Scientist: The target is a PH domain-containing protein from Neoptera, possibly a single domain of it: MFGLFNGVLNASPSGYIPEMEQIISQLERGTLVTKFSWRKKAERKTTLAIRRETRQIVWTRPGPTTKTTFDGAVNLGEVKEVRLGKNSKDFEKWPEDAKKIESSKCFVVFYGNEFNLRVLSVAALSEAECELWIRGLKYLVKDAITAPYPLQVQAWLRREFYSMETPRETNQRVHEQRN

The starting minibinder is: MRRRKRLSYEEQERYIQEALEEVKRAKDKEAAARRAARKYARKMEKYYPRRYTRRIYRRALRLLLLYARLLSQ

The two are predicted to dock like this:
């Protein structure tokens, strides 16, 4: 039952989408996934989440909770495609682990530039969660790419501020983009 | 050994937004950038050692001066 005022159906103006807002809120809280990477076969209980203020996909590995930073990130504005299934080098490298998970629970994020395309390959815990990720990411990627320039600059500035906590001398930025 | 307070994502986002808004609102944006950088670094003192907060100050100042310049075009 959506809001009615004096017999007139009121939808929220400009850009408010109740269902999508709920999807994004859940993605911001994060979900458990299994992350496949070329270097490691499967990292179960990885938390995948959205940081909307920086326009990023982020993840953290399971382990001691002494860290306050993410283990890796993908800038939404660099995403080229979000694809359902297991069609990626990460899944192909580990076929025995990939076989155990239905393609309907898996998705791949292709990102980067024309000279250096990268992938983020994950399996959600359920088909329903996979669908939430694909729907939410397609919306958020379009939003990031079509945002007015001042908003893109603000997202970039926020990313730079958040990176100040990580020593730059350790090449940690490179590691956060891998795996 | 004394543990420093842990900076949460929500706290850091609030501090960043306050700094960006201070520059955006001001008519003298360069002066605002300098004030905002000092305020941000001072807030970080309860989370990080002085060596890191000096580094944070310098980088925050550079970023906020860049933002001030972009807004002035």
């Amino acid at each position: 039952m959506f809001g009615l005022f004096n017999g007139v159906l009121n939808a929220s103006p400009s850009g408010y989408i109740p269902e999508m807002e709920q999807i994004i809120s859940q993605l911001e809280r994060g979900t458990l996934v299994t992350k496949f990477s070329w270097r490691k076969k499967a990292e179960r209980k990885t938390t995948l989440a959205i940081r909307r203020e920086t326009r990023q996909i982020v993840w953290t590995r399971p382990g001691p909770t002494t860290k306050t930073t993410f283990d890796g990130a993908v800038n939404l504005g660099e995403v080229k495609e979000v694809r359902l299934g297991k069609n990626s080098k990460d899944f192909e490298k580990w076929p025995e682990d990939a076989k155990k998970i239905e393609s309907s629970k898996c998705f791949v994020v292709f990102y980067g530039n024309e000279f250096n395309l990268r992938v983020l390959s994950v399996a959600a815990l359920s088909e329903a969660e996979c669908e939430l990720w694909i729907r939410g990411l397609k919306y958020l990627v379009k939003d990031a790419i079509t945002a007015p320039y001042p908003l893109q600059v603000q997202a970039w500035l926020r990313r730079e501020f958040y990176s100040m906590e990580t020593p730059r001398e350790t090449n940690q930025r490179v590691h956060e983009q891998r795996n | 050994m004394r543990r420093r307070k842990r900076l949460s994502y929500e706290e850091q986002e609030r501090y960043i937004q306050e700094a960006l808004e201070e520059v955006k609102r001001a008519k003298d944006k360069e002066a605002a950038a300098r004030r905002a950088a000092r305020k941000y670094a001072r807030k970080m003192e309860k989370y990080y050692p002085r060596r890191y907060t000096r580094r944070i100050y310098r980088r925050a100042l550079r970023l906020l001066l860049l933002y001030a310049r972009l807004l002035s075009q």

All structures and binding outcomes here are computed, not measured.

In the first trial, how do Glu13 to Ser, Ala60 to Gly and Leu64 to His together affect binding?

Colleague: Predicted binding weakens, so the starting design remains the reference, our best so far. In it, the binder's Glu13 forms a salt bridge with the target's Arg158, hydrogen-bonds to Tyr162 and rests against Glu53, while the binder's Ala60 and Leu64 pack against target Phe161. The variant has no reliable placement on the target. Serine removes the charge, glycine can destabilize a helix, and histidine brings polarity to a hydrophobic contact, so any of them could contribute.

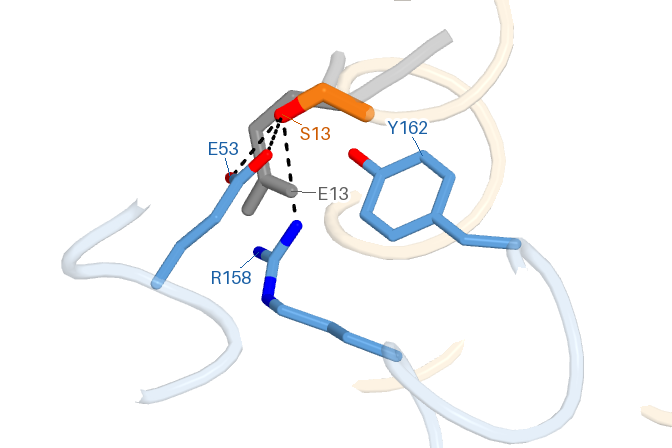
Glu13 to Ser near target Glu53, Arg158 and Tyr162, with the old side chain gray, the new one orange and target residues blue. These views use one predicted model apiece and draw its polar contacts as dashes; the description keeps to bonds found in a majority of the models.

Scientist: Is the Leu66 to Phe variant a tighter or looser binder than the reference?

Colleague: Tighter, by prediction, and it becomes the reference. Position 66, in the binder's third helix, lies against the target's Trp156 with either residue. The broad aromatic ring probably covers the tryptophan better than leucine does.

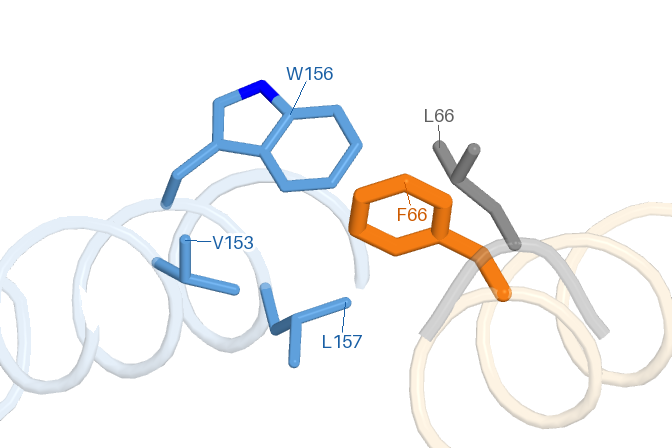
Leu66 to Phe beside target Val153, Trp156 and Leu157.

Scientist: Would swapping the reference for the Tyr52 to Arg variant improve our hit?

Colleague: Yes, it is a predicted improvement, and we carry it forward. Tyr52, in the binder's third helix, has no consistent contact with the target, and arginine only grazes the target's Glu165. A positive charge near that carboxylate may help, though so light a contact is a thin explanation.

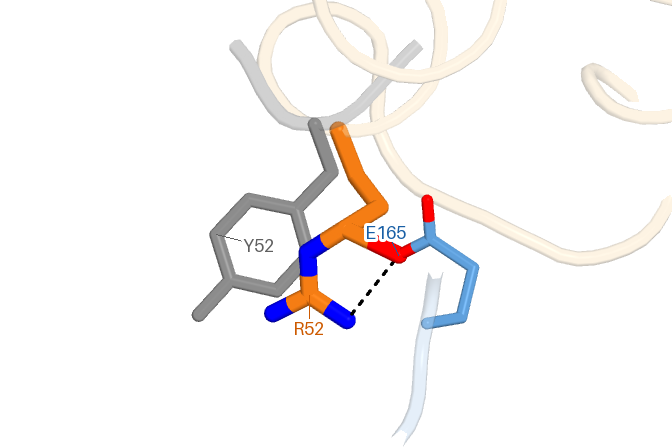
Tyr52 to Arg near target Glu165.

Scientist: I'm deciding whether to order a variant with Gln12 to Val, Arg59 to Phe and Leu70 to Met. Does it bind better or worse?

Colleague: Far worse in the predictions, so the reference stays. There, the binder's Gln12 packs against target Tyr162, its Arg59 lies along target Met164 and hydrogen-bonds to that residue's backbone, and its Leu70 meets target Val153. The variant finds no dependable binding position. Phenylalanine cannot make arginine's hydrogen bond, and valine is shorter than glutamine and less suited to a helix, but the individual effects can't be separated.

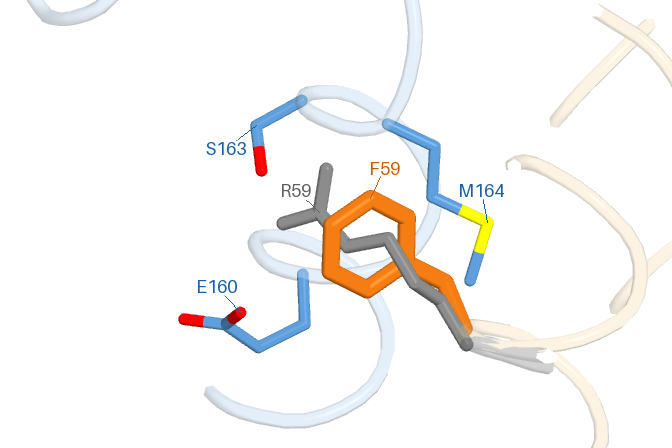
Arg59 to Phe, with the variant overlaid on the earlier design's pose, near target Glu160, Ser163 and Met164.

Scientist: Is it correct to say that Gln12 to Leu alone outperforms the reference?

Colleague: No, predicted performance is on par, and the reference is unchanged. Leucine, in the binder's first helix, keeps the packing against target Tyr162 and also reaches Glu165, while the binder's Ile56 loses touch with target Met164. The gain and loss may offset each other. This position doesn't appear to need glutamine's amide.

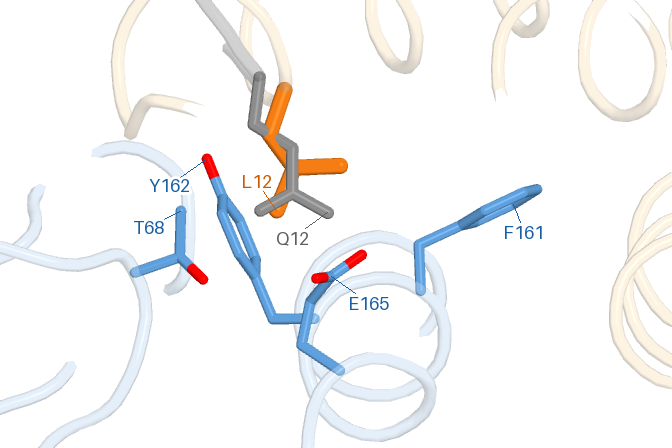
Gln12 to Leu among target Thr68, Phe161, Tyr162 and Glu165.

Scientist: What is the impact of combining Tyr9 to Lys, Tyr40 to Phe and Leu64 to Val?

Colleague: Computed binding falls sharply, with no trustworthy arrangement of the complex, so we keep the reference. The binder's Tyr9 only brushes target Lys67, Thr68 and Tyr162, whereas its Tyr40 and Leu64 both press against target Phe161. Removing a hydroxyl and shortening the leucine could disturb the pocket around that ring, and lysine adds charge near the target's Lys67. None can be singled out.

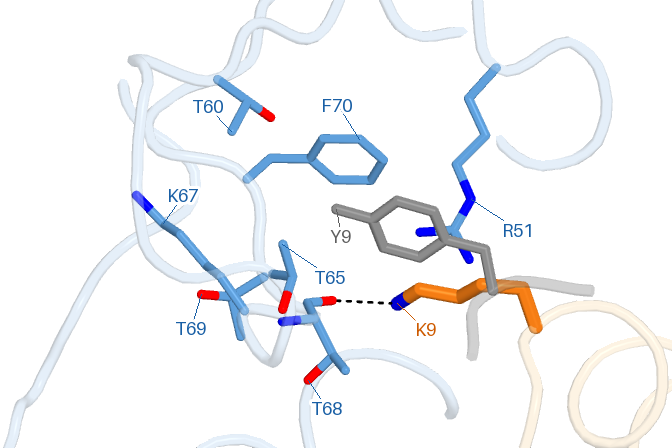
Tyr9 to Lys near target Arg51 and the loop from Thr65 to Phe70.

Scientist: Does Tyr9 to Arg on its own make a tighter or looser binder?

Colleague: Neither; predicted affinity matches the reference, which stays. Like the tyrosine, arginine makes only glancing contacts, in its case with target Arg51, Thr68 and Tyr162. Trading one loosely engaged side chain for another seems to matter little, and a positive charge is tolerated here.

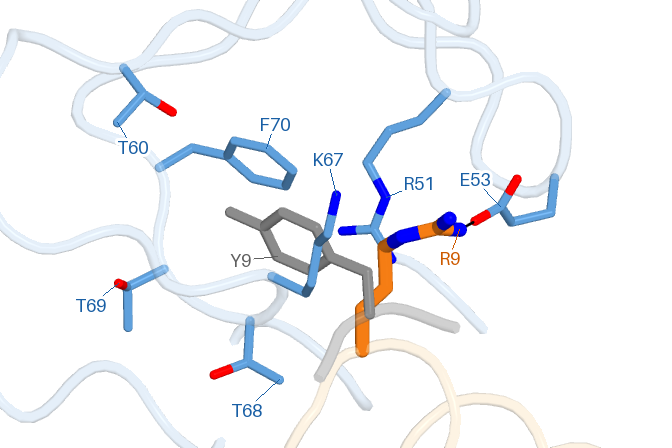
Tyr9 to Arg near target Arg51, Glu53, Thr68 and Phe70.

Scientist: Would moving to the Leu20 to Met variant improve our hit?

Colleague: No, it is modelled as a lateral change and isn't kept. Leu20, in the binder's first helix, skims target Leu157 and Arg158, while the longer methionine settles against Gln154 and Arg158. Elsewhere, the binder's Arg6 gains a hydrogen bond to the backbone of target Thr66, and its Leu7 loses contact with target Thr68. The contacts shift without an apparent net benefit.

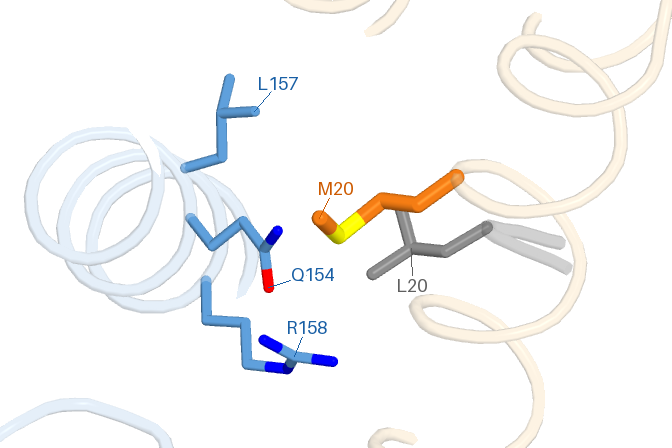
Leu20 to Met beside target Gln154, Leu157 and Arg158.

Scientist: Suppose I order Arg55 to Phe. Should I expect better or worse binding?

Colleague: Expect about the same, so the reference holds. Arg55, in the binder's third helix, lightly touches target Met164 and Glu165, and phenylalanine just grazes Met164. The binder's Arg59 picks up a hydrogen bond to target Ser163 without changing the outcome. Position 55 seems too peripheral for this change in chemistry to count.

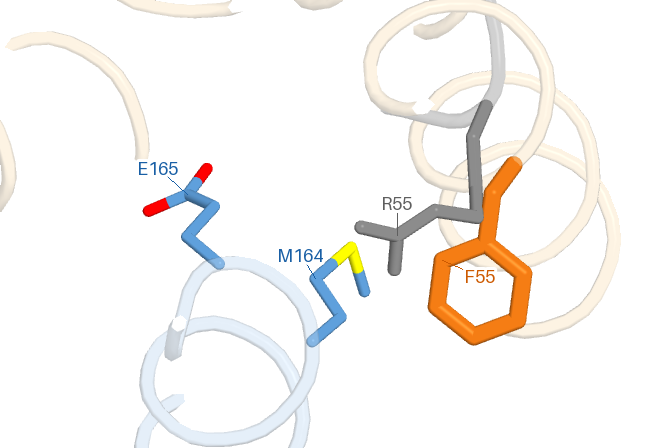
Arg55 to Phe near target Met164 and Glu165.

Scientist: Is it fair to say the Tyr67 to His variant outperforms the reference?

Colleague: No, it is predicted to underperform by a wide margin and is dropped. Tyr67, in the binder's third helix, packs against target Leu157, and with histidine the complex has no convincing placement. The smaller, more polar ring may fit poorly there, but one lost contact hardly explains so large an effect.

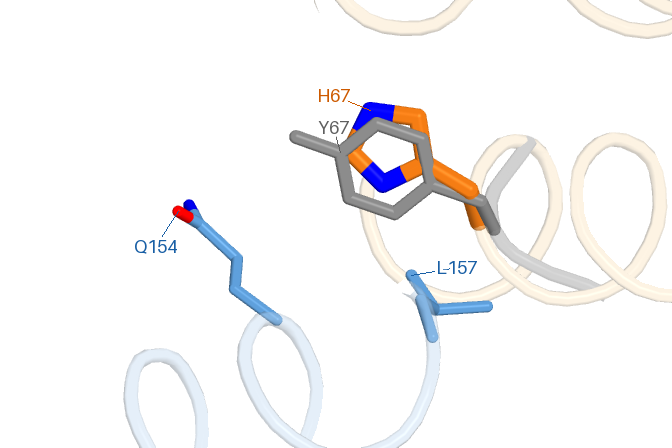
Tyr67 to His, with the variant overlaid on the earlier design's pose, near target Gln154 and Leu157.

Scientist: How does binding respond to Tyr9 to Arg, Gln12 to Leu and Tyr67 to Asn together?

Colleague: Predicted binding strengthens, and all three enter the reference. The binder's Arg9 now packs against target Thr68 and Phe70, where tyrosine made only faint contacts. Its Leu12 touches target Glu165 as well as Tyr162. Its Asn67 keeps the contact with target Leu157 and adds a hydrogen bond to Gln154. Meanwhile, binder Arg59 gains a hydrogen bond to target Ser163, and binder Glu13 loses its salt bridge to target Arg158.

The first two substitutions are each neutral alone, which points to Asn67 or to the combination, but Asn67 has no trial of its own. Its amide may offer a hydrogen-bonding geometry that histidine's ring cannot.

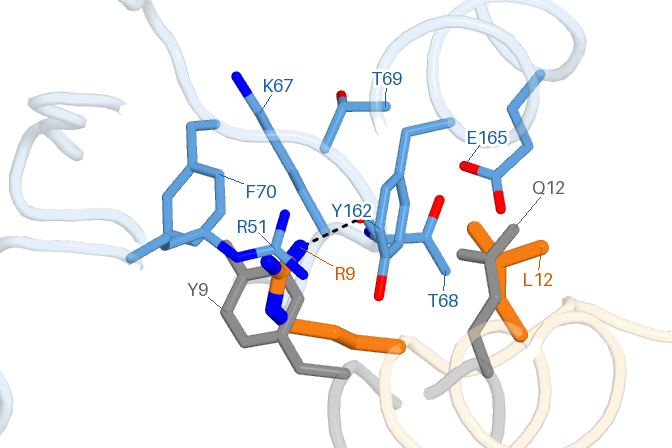
Tyr9 to Arg and Gln12 to Leu near target Thr68, Phe70, Tyr162 and Glu165.

Scientist: Is the Gln17 to Glu variant tighter or looser?

Colleague: Tighter in the predictions, making it the new reference. Gln17, in the binder's first helix, hydrogen-bonds to target Arg158, and glutamate turns that into a salt bridge with nearly the same shape. It plausibly supplies the charge pairing that Glu13 no longer provides. The binder's Tyr40 also gains a hydrogen bond to target Glu165, and its Tyr48 gains one to that residue's backbone.

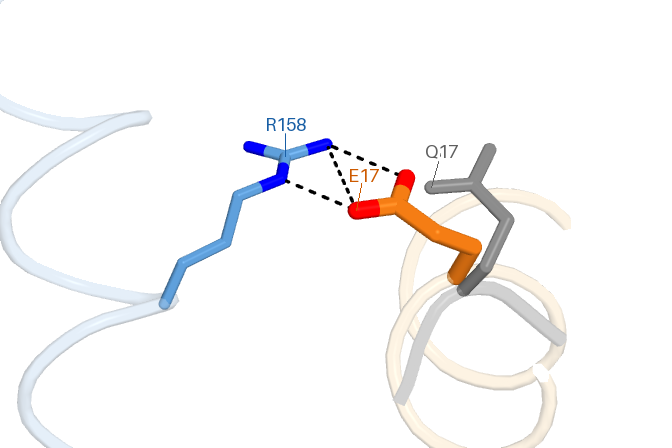
Gln17 to Glu beside target Arg158.

Scientist: Would adopting Leu63 to Glu improve our hit?

Colleague: No, it is a large predicted setback, and the reference stands. Leu63, in the binder's third helix, nestles among target Trp156, Leu157, Glu160, Phe161 and Met164. With glutamate, the binder takes a different pose, in which this residue meets Val153 and Trp156. Burying a carboxylate in that mostly hydrophobic patch, next to the target's Glu160, is probably too costly.

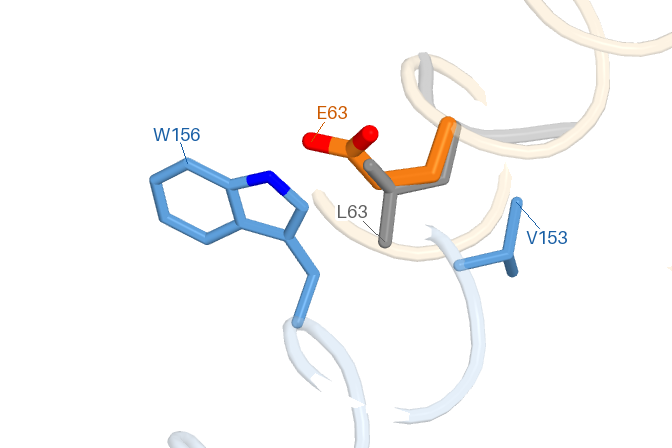
Leu63 to Glu, with the old binder overlaid on the new pose, near target Val153 and Trp156.

Scientist: If I order the Arg52 to Gln variant, does it bind better or worse?

Colleague: Worse; computed binding drops, so arginine stays. The binder's Arg52 brushes the target's stretch from Met164 to Pro167, while glutamine packs against Pro167 alone. Arginine does better than both tyrosine and glutamine here, which suggests that its charge near target Glu165 matters more than close packing, even without a salt bridge.

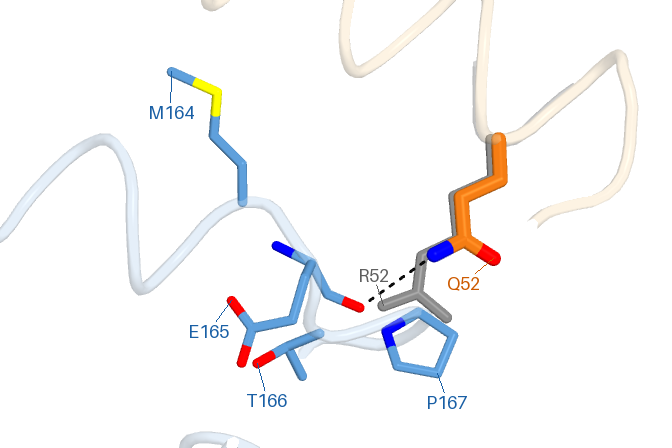
Arg52 to Gln near target Met164, Glu165, Thr166 and Pro167.

Scientist: Is it correct that combining Arg9 to Gln, Glu17 to Asp and Asn67 to Asp outperforms the reference?

Colleague: No, it is predicted to underperform and isn't kept. The binder's Arg9 hydrogen-bonds to the backbone of target Thr69 and packs against Phe70, whereas glutamine only skims Arg51, Thr68, Phe70 and Tyr162. Binder Asp17 keeps the salt bridge to target Arg158 but sits near the like-charged Glu53. Binder Asp67 retains asparagine's contacts with target Gln154 and Leu157. A weaker hold on the loop, charge repulsion or a charge beside Leu157 could each contribute.

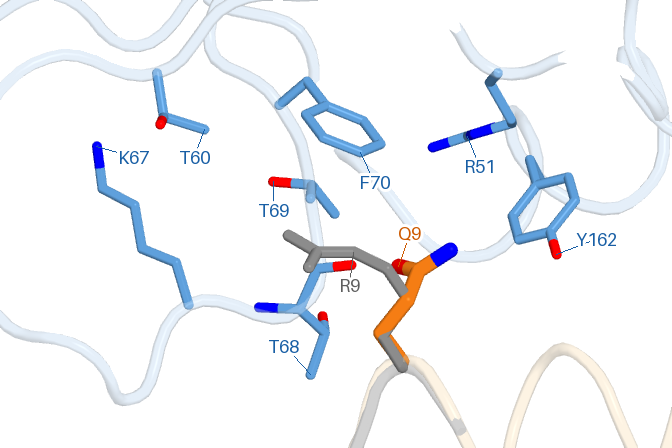
Arg9 to Gln near target Arg51, Thr68, Thr69, Phe70 and Tyr162.

Scientist: Which design is best overall?

Colleague: The one that adds Gln17 to Glu to the earlier Leu66 to Phe, Tyr52 to Arg, Tyr9 to Arg, Gln12 to Leu and Tyr67 to Asn. Its predicted binding is far better than the starting design's, and its interface is modelled with confidence.

Its sequence is: MRRRKRLSREELERYIEEALEEVKRAKDKEAAARRAARKYARKMEKYYPRRRTRRIYRRALRLLLFNARLLSQ

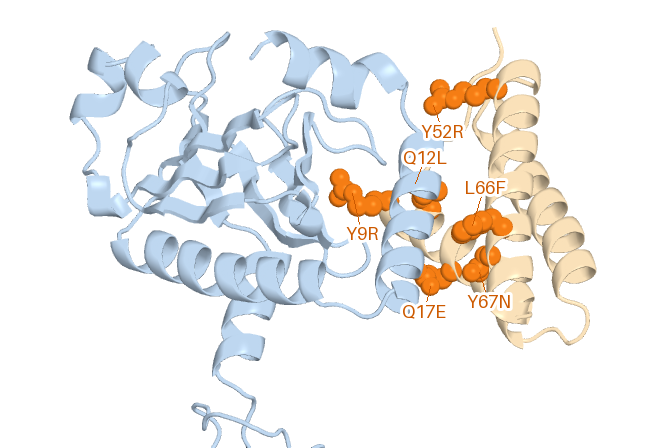
The final complex, with the target pale blue, the binder pale orange and side chains that differ from the start as orange spheres.

Scientist: What does this target want from a binder?

Colleague: The predictions favor hydrophobic cover for the target helix running from Val153 to Glu165. The binder's Leu63 sits at the center, its Ile16, Tyr40, Ala60 and Leu64 surround target Phe161, and its Leu70 meets target Val153. An aromatic ring at binder position 66 suits target Trp156.

Around that core, they favor binder Glu17 paired with target Arg158, and binder Arg52 near target Glu165, which also takes hydrogen bonds from the binder's Tyr40 and Tyr48. Binder Asn67 against target Gln154, Arg9 against the loop at Thr69 and Phe70, and Leu12 against Tyr162 are supported as a set. Binder positions 20 and 55 tolerate the substitutions tried.

They disfavor glutamate at binder position 63, histidine at 67 and glutamine in place of Arg52. Changes to the residues around target Phe161, or to binder Arg59 beside target Met164, also call for caution, though that evidence comes only from combined substitutions.